Researcher: This site on the cell division protein FtsK/SpoIIIE from Actinomycetota mixes acidic side chains with exposed aromatic and aliphatic ones, so a binder must cover greasy patches while accommodating negative charge. We start from a 70-residue helical minibinder.

Target: MSLLEFWPDYGPGPLLTEDGKPADLQSLGLSGELVEELECWNGQYAEEKIPVDGNGDSAWLGEGRSLLLRTRDALACDVEVVVTEPWWGEDPT

Starting binder: SKEKAMKIMQFRKYLKEFFIFIMLKLTKEFAEKNPGDPEKTERFKESLQDIVQIIIEKLLEIFKKILDSQ

Modeller: All structures and binding outcomes here are predicted, not measured.

Researcher: On the binder's first helix, I20 rests on target E47, I50 and V52, and L24 on E47 and E48. Is I20L/L24M predicted to be deleterious?

Modeller: Yes, severely. No reliable binding pose emerges. Side-chain shape may matter here, but neither substitution can be blamed individually.

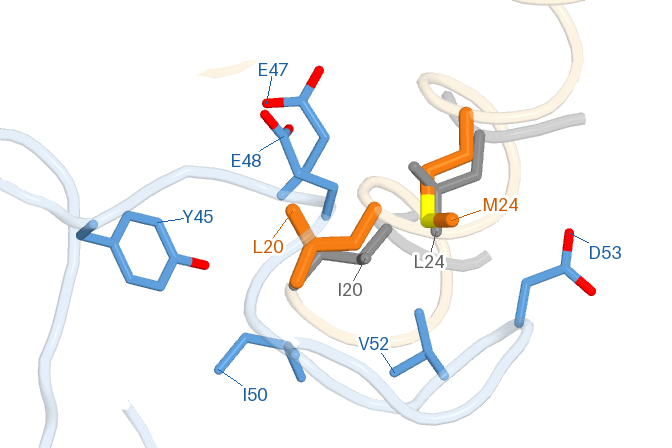
I20L/L24M near target E47, E48, I50 and V52, with old side chains gray, new ones orange and target residues blue. In every panel, a dashed line is a polar contact in that particular model; the discussion ignores those that don't recur across predictions.

Researcher: Binder M6 lies against target T93. Is M6R expected to increase affinity?

Modeller: No, a decrease is expected. Arginine hardly reaches T93, and binder K2 loses its salt bridge to target E80. This spot probably prefers nonpolar packing.

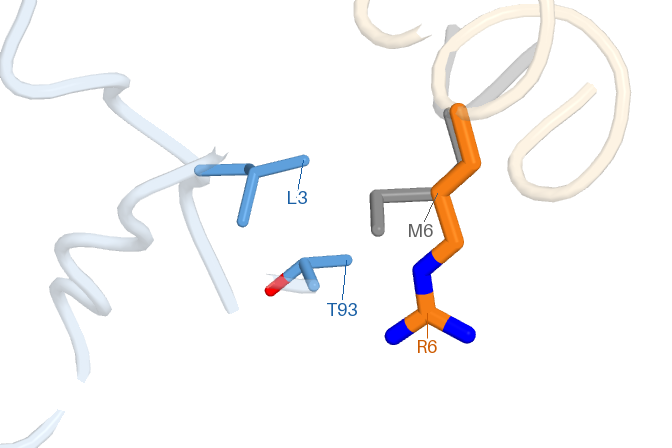
M6R near target L3 and T93.

Researcher: K45, on the second helix, forms a salt bridge with target E48. Evaluate K45N: better, worse or equivalent?

Modeller: Far worse in prediction, with no dependable pose. Short, neutral asparagine cannot make that salt bridge, which may anchor the helix.

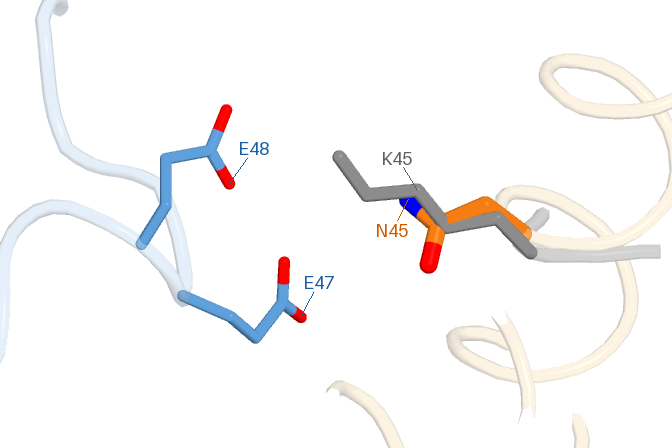
K45N near target E47 and E48.

Researcher: Back on the first helix, K13 touches target W7 and T84. Does K13S lose or gain affinity?

Modeller: It gains predicted affinity and becomes the running best. Serine hydrogen-bonds to target W7, T84 and E85, and to the T84 backbone. A small hydroxyl apparently fits these close partners better than a long lysine.

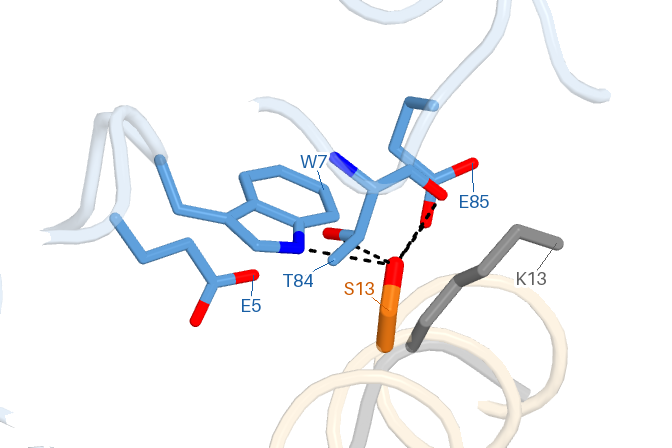
K13S among target W7, T84 and E85.

Researcher: Does S13N, replacing that hydrogen-bonding serine, outperform the running best?

Modeller: No, it is predicted to underperform badly. Asparagine keeps the bonds to target W7 and T84 but loses E85, and binder M9 leaves target L3. The larger amide may shift the helix.

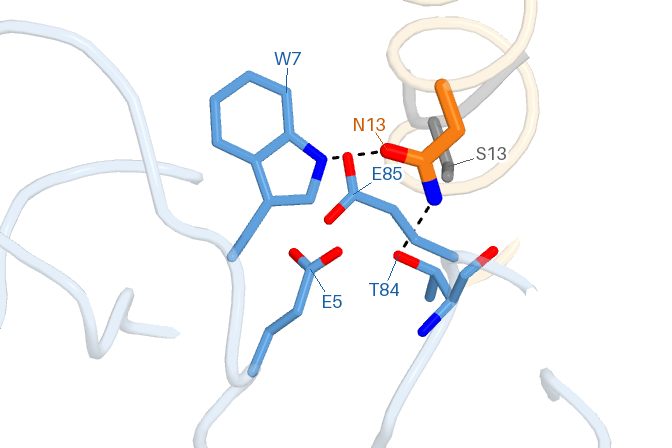
S13N among target W7, T84 and E85.

Researcher: Binder K16 lies on target W7 and pairs with D9, while L24 covers E47 and E48. Does K16R/L24F weaken or strengthen binding?

Modeller: It greatly weakens modelled binding. Arginine keeps lysine's partners and adds a hydrogen bond to the target P8 backbone, while phenylalanine trades E47 for D53. This design alone cannot separate their effects.

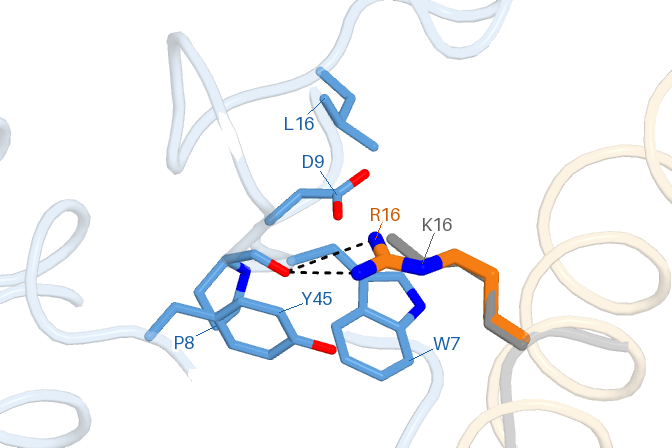
The K16R part of K16R/L24F near target W7, P8 and D9.

Researcher: Binder M9 sits on target L3, E5 and E18. Is M9K deleterious?

Modeller: Yes, in the prediction. Lysine pairs with target E5 and reaches W7 and T93, but abandons L3 and E18, and binder R12 loses its own bridge to E5. The new charge seems to exchange one salt bridge for another while sacrificing packing.

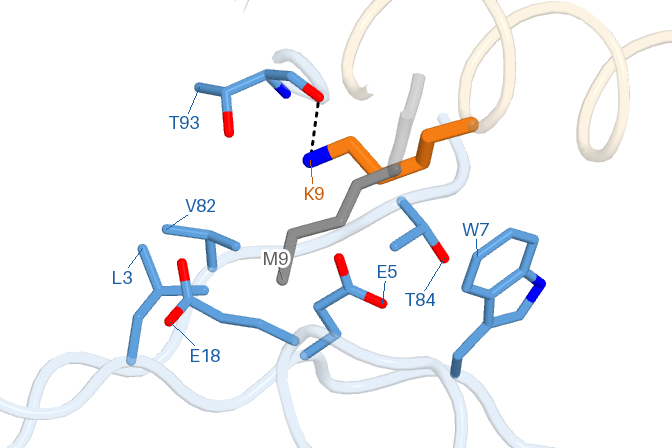
M9K near target L3, E5, W7, E18 and T93.

Researcher: Binder S13 bonds to target W7, T84 and E85, and K16 contacts W7 and D9. Is S13K/K16Q expected to increase affinity?

Modeller: No, a large decrease is expected, and no credible pose forms. Restoring lysine undoes the earlier gain, but glutamine's share is unknown.

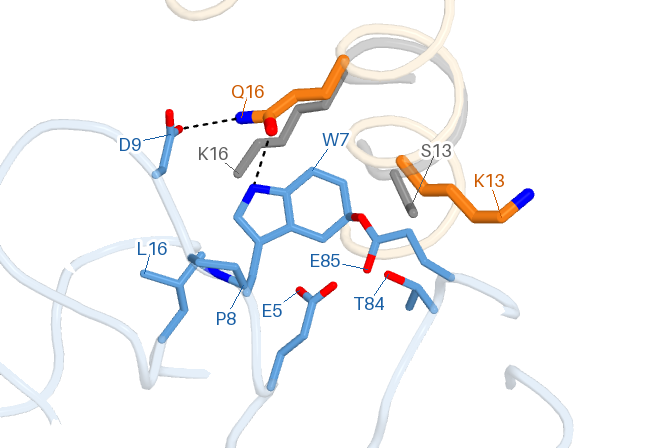
S13K/K16Q near target W7, D9, T84 and E85.

Researcher: Evaluate M9V, again replacing the methionine on target L3, E5 and E18.

Modeller: A worse binder, as modelled. Valine retains E5 and E18 but misses L3, and binder S13 loses two hydrogen bonds. Alongside M9K, this suggests the position needs both length and nonpolar character.

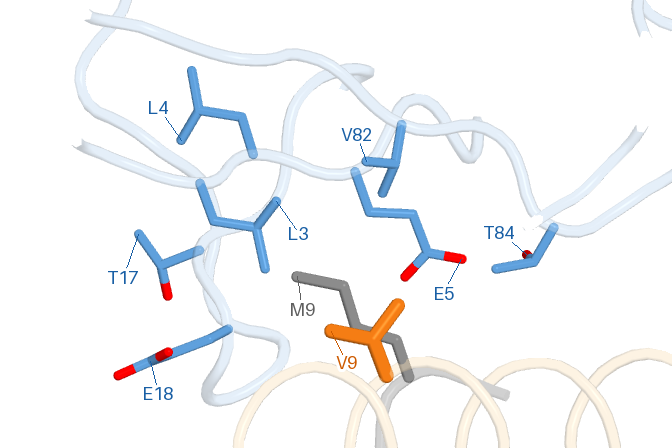
M9V near target L3, E5 and E18.

Researcher: Does S13D lose or gain affinity over the serine bonded to target W7, T84 and E85?

Modeller: It loses predicted affinity. Aspartate still bonds to W7 and T84, but its negative charge sits near target E5 and E85, where repulsion is likely.

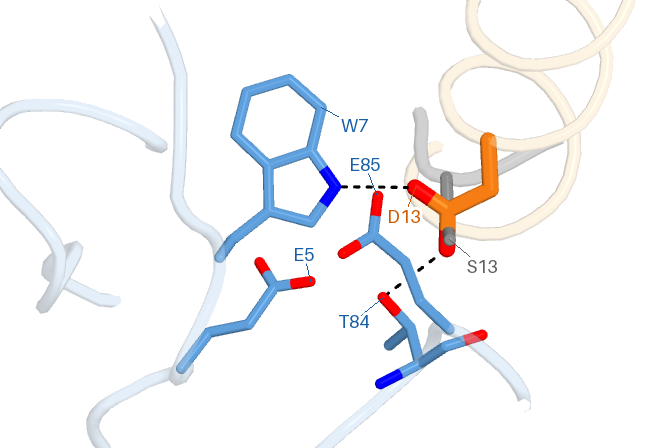
S13D among target E5, W7, T84 and E85.

Researcher: Does K16R alone, replacing the lysine on target W7 and D9, outperform the running best?

Modeller: Yes, it is predicted to, and it is carried forward. Arginine preserves both contacts, packs against D9 and bonds to the target P8 backbone. Its broad end may cover this loop better. That implicates L24F in the earlier paired loss.

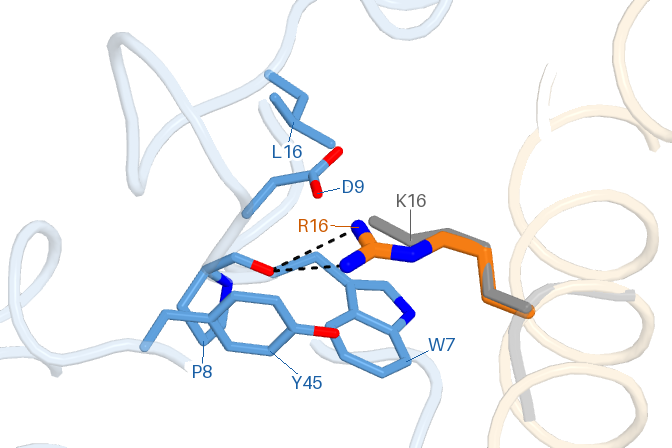
K16R near target W7, P8 and D9.

Researcher: Does R16G, removing that side chain from target W7, P8 and D9, weaken or strengthen binding?

Modeller: It sharply weakens computed binding. Glycine only grazes W7, and binder S13 loses its bonds to W7 and E85. Lost packing and a floppier helix could both contribute.

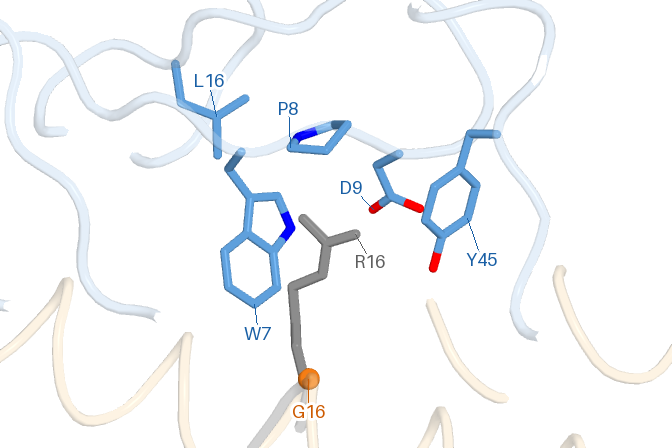
R16G near target W7, P8 and D9.

Researcher: Binder R12 pairs with target E5 and touches G20, while F21 lies on V52 and D53. Is R12L/F21L deleterious?

Modeller: Yes, strongly so in prediction, leaving no trustworthy pose. A charge and an aromatic ring disappear together, and either could matter.

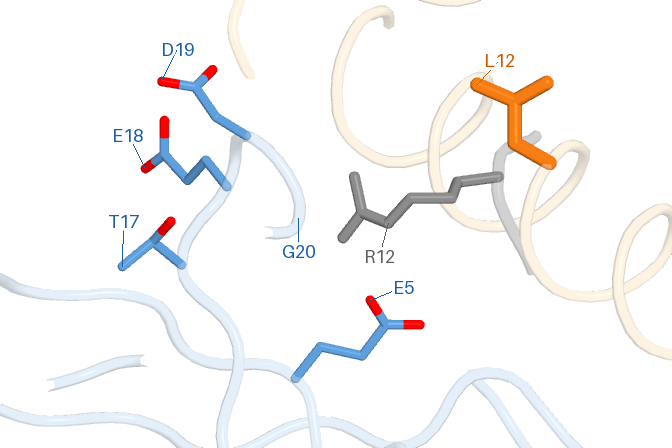
R12L from R12L/F21L, overlaid on the earlier design's pose, near target E5 and G20.

Researcher: Binder E17 touches target W87 and the like-charged E85, and M23 touches E47. Is E17K/M23I expected to increase affinity?

Modeller: Yes, an increase is expected, and both substitutions join the running best. Lysine forms a salt bridge with E85 and packs on target V52 and W87, while isoleucine keeps the E47 contact. Turning repulsion into attraction is a plausible explanation, though neither substitution is isolated.

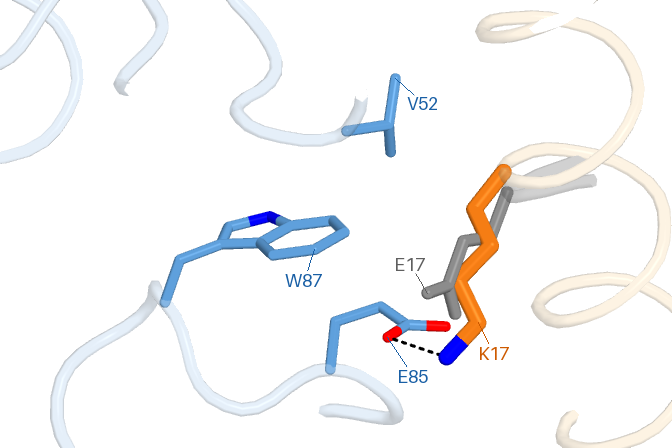
The E17K part of E17K/M23I near target V52, E85 and W87.

Researcher: Binder R16 now engages target W7, P8, D9 and Y45. Evaluate R16M.

Modeller: About equivalent in prediction, so arginine stays. Methionine retains only the W7 packing. Given glycine's result, covering that ring may matter more than charge, though the contacts don't explain why methionine matches arginine when lysine falls short.

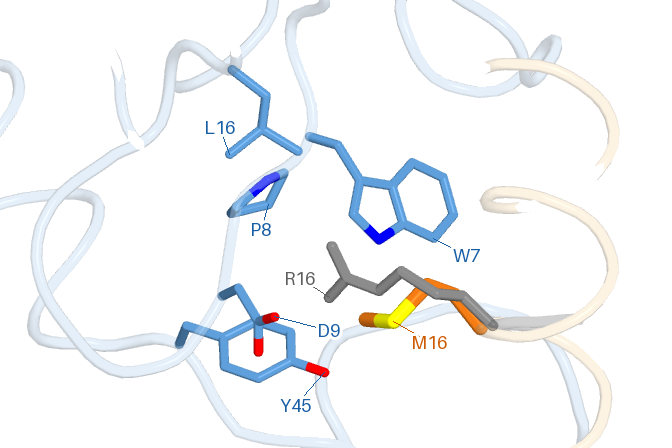
R16M near target W7, P8, D9 and Y45.

Researcher: Binder L24 rests on target E47 and E48. Does L24A lose or gain affinity?

Modeller: It loses modelled affinity. Alanine makes no lasting contact, and binder K25 stops packing on target D53. Leucine probably has the right size to cover the glutamates' carbon stems.

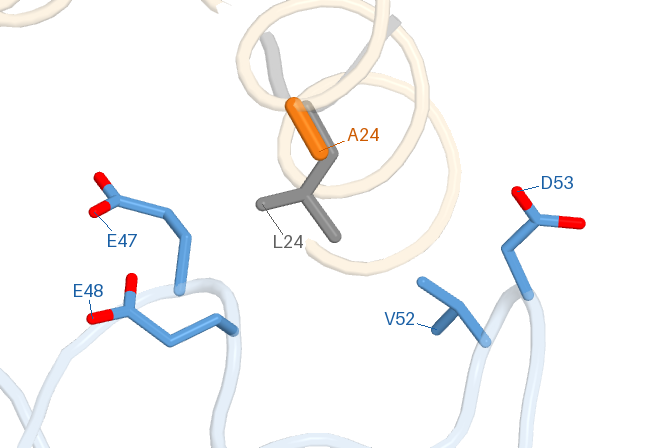
L24A near target E47, E48 and D53.

Researcher: Binder R16 contacts target W7, P8, D9 and Y45, and F21 covers V52 and D53. Does R16Y/F21T outperform the running best?

Modeller: No, it is predicted to fall far short. Tyrosine keeps W7 and D9, but threonine scarcely meets V52, and binder K25 loses its bridge to D53. Lost packing at position 21 is a possible cause, but tyrosine may contribute.

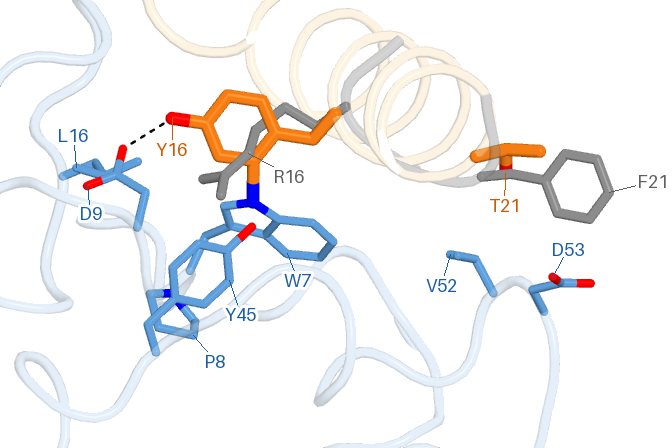
R16Y/F21T near target W7, D9, V52 and D53.

Researcher: Q49, on the second helix, packs against and hydrogen-bonds to target Y10 and E47. Does Q49L weaken or strengthen binding?

Modeller: Neither; predicted binding is about steady, and glutamine stays. Leucine packs on both without hydrogen bonds, suggesting that filling the space suffices.

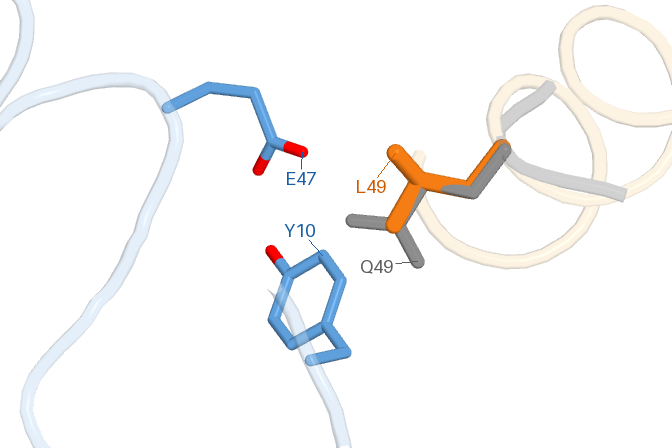
Q49L near target Y10 and E47.

Researcher: Binder R12 now touches only target G20, while R16 contacts W7, P8, D9 and Y45. Is R12L/R16Y deleterious?

Modeller: Yes, heavily in prediction, with no convincing pose. Removing two positive charges beside an acidic surface may be costly, but neither substitution appears alone.

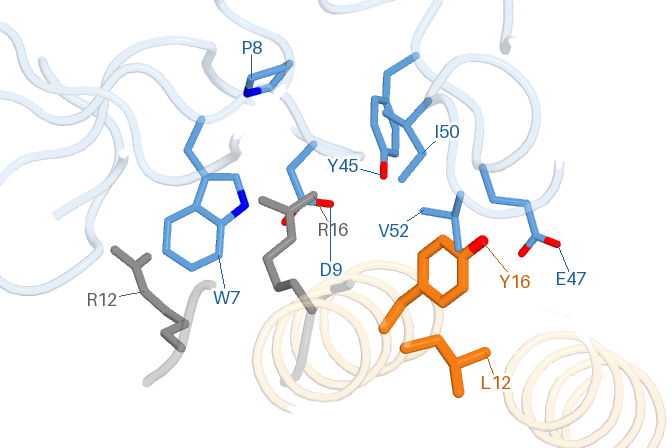
R12L/R16Y near target W7, P8, D9 and Y45.

Researcher: Which design is best overall?

Modeller: The one carrying K13S/K16R/E17K/M23I. It has a confidently modelled interface and is predicted to bind far better than the start.

Final binder: SKEKAMKIMQFRSYLRKFFIFIILKLTKEFAEKNPGDPEKTERFKESLQDIVQIIIEKLLEIFKKILDSQ

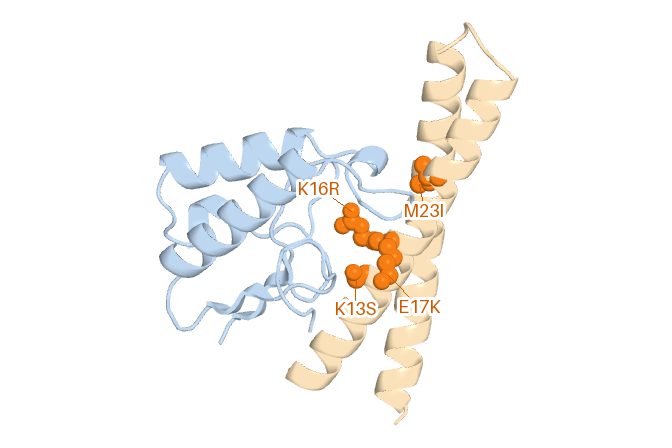
The final complex, with the target pale blue, the binder pale orange and substituted side chains as orange spheres.

Researcher: What does this target want from a binder?

Modeller: The predictions favor a first helix with long nonpolar side chains at 6 and 9 over target L3, a small neutral hydroxyl at 13 among W7, T84 and E85, and arginine or methionine at 16 covering W7. They favor leucine at 24 against target E47 and E48, and lysine at 45 to pair with those acids. Position 49 accepts glutamine or leucine. Lysine at 17 facing target E85, and keeping binder R12, I20 and F21, are supported only by paired substitutions.

They disfavor positive charge at 6 or 9, larger or acidic residues at 13, glycine at 16, and alanine or, probably, phenylalanine at 24. Even on this acidic surface, positive charge seems useful only where it preserves the packing.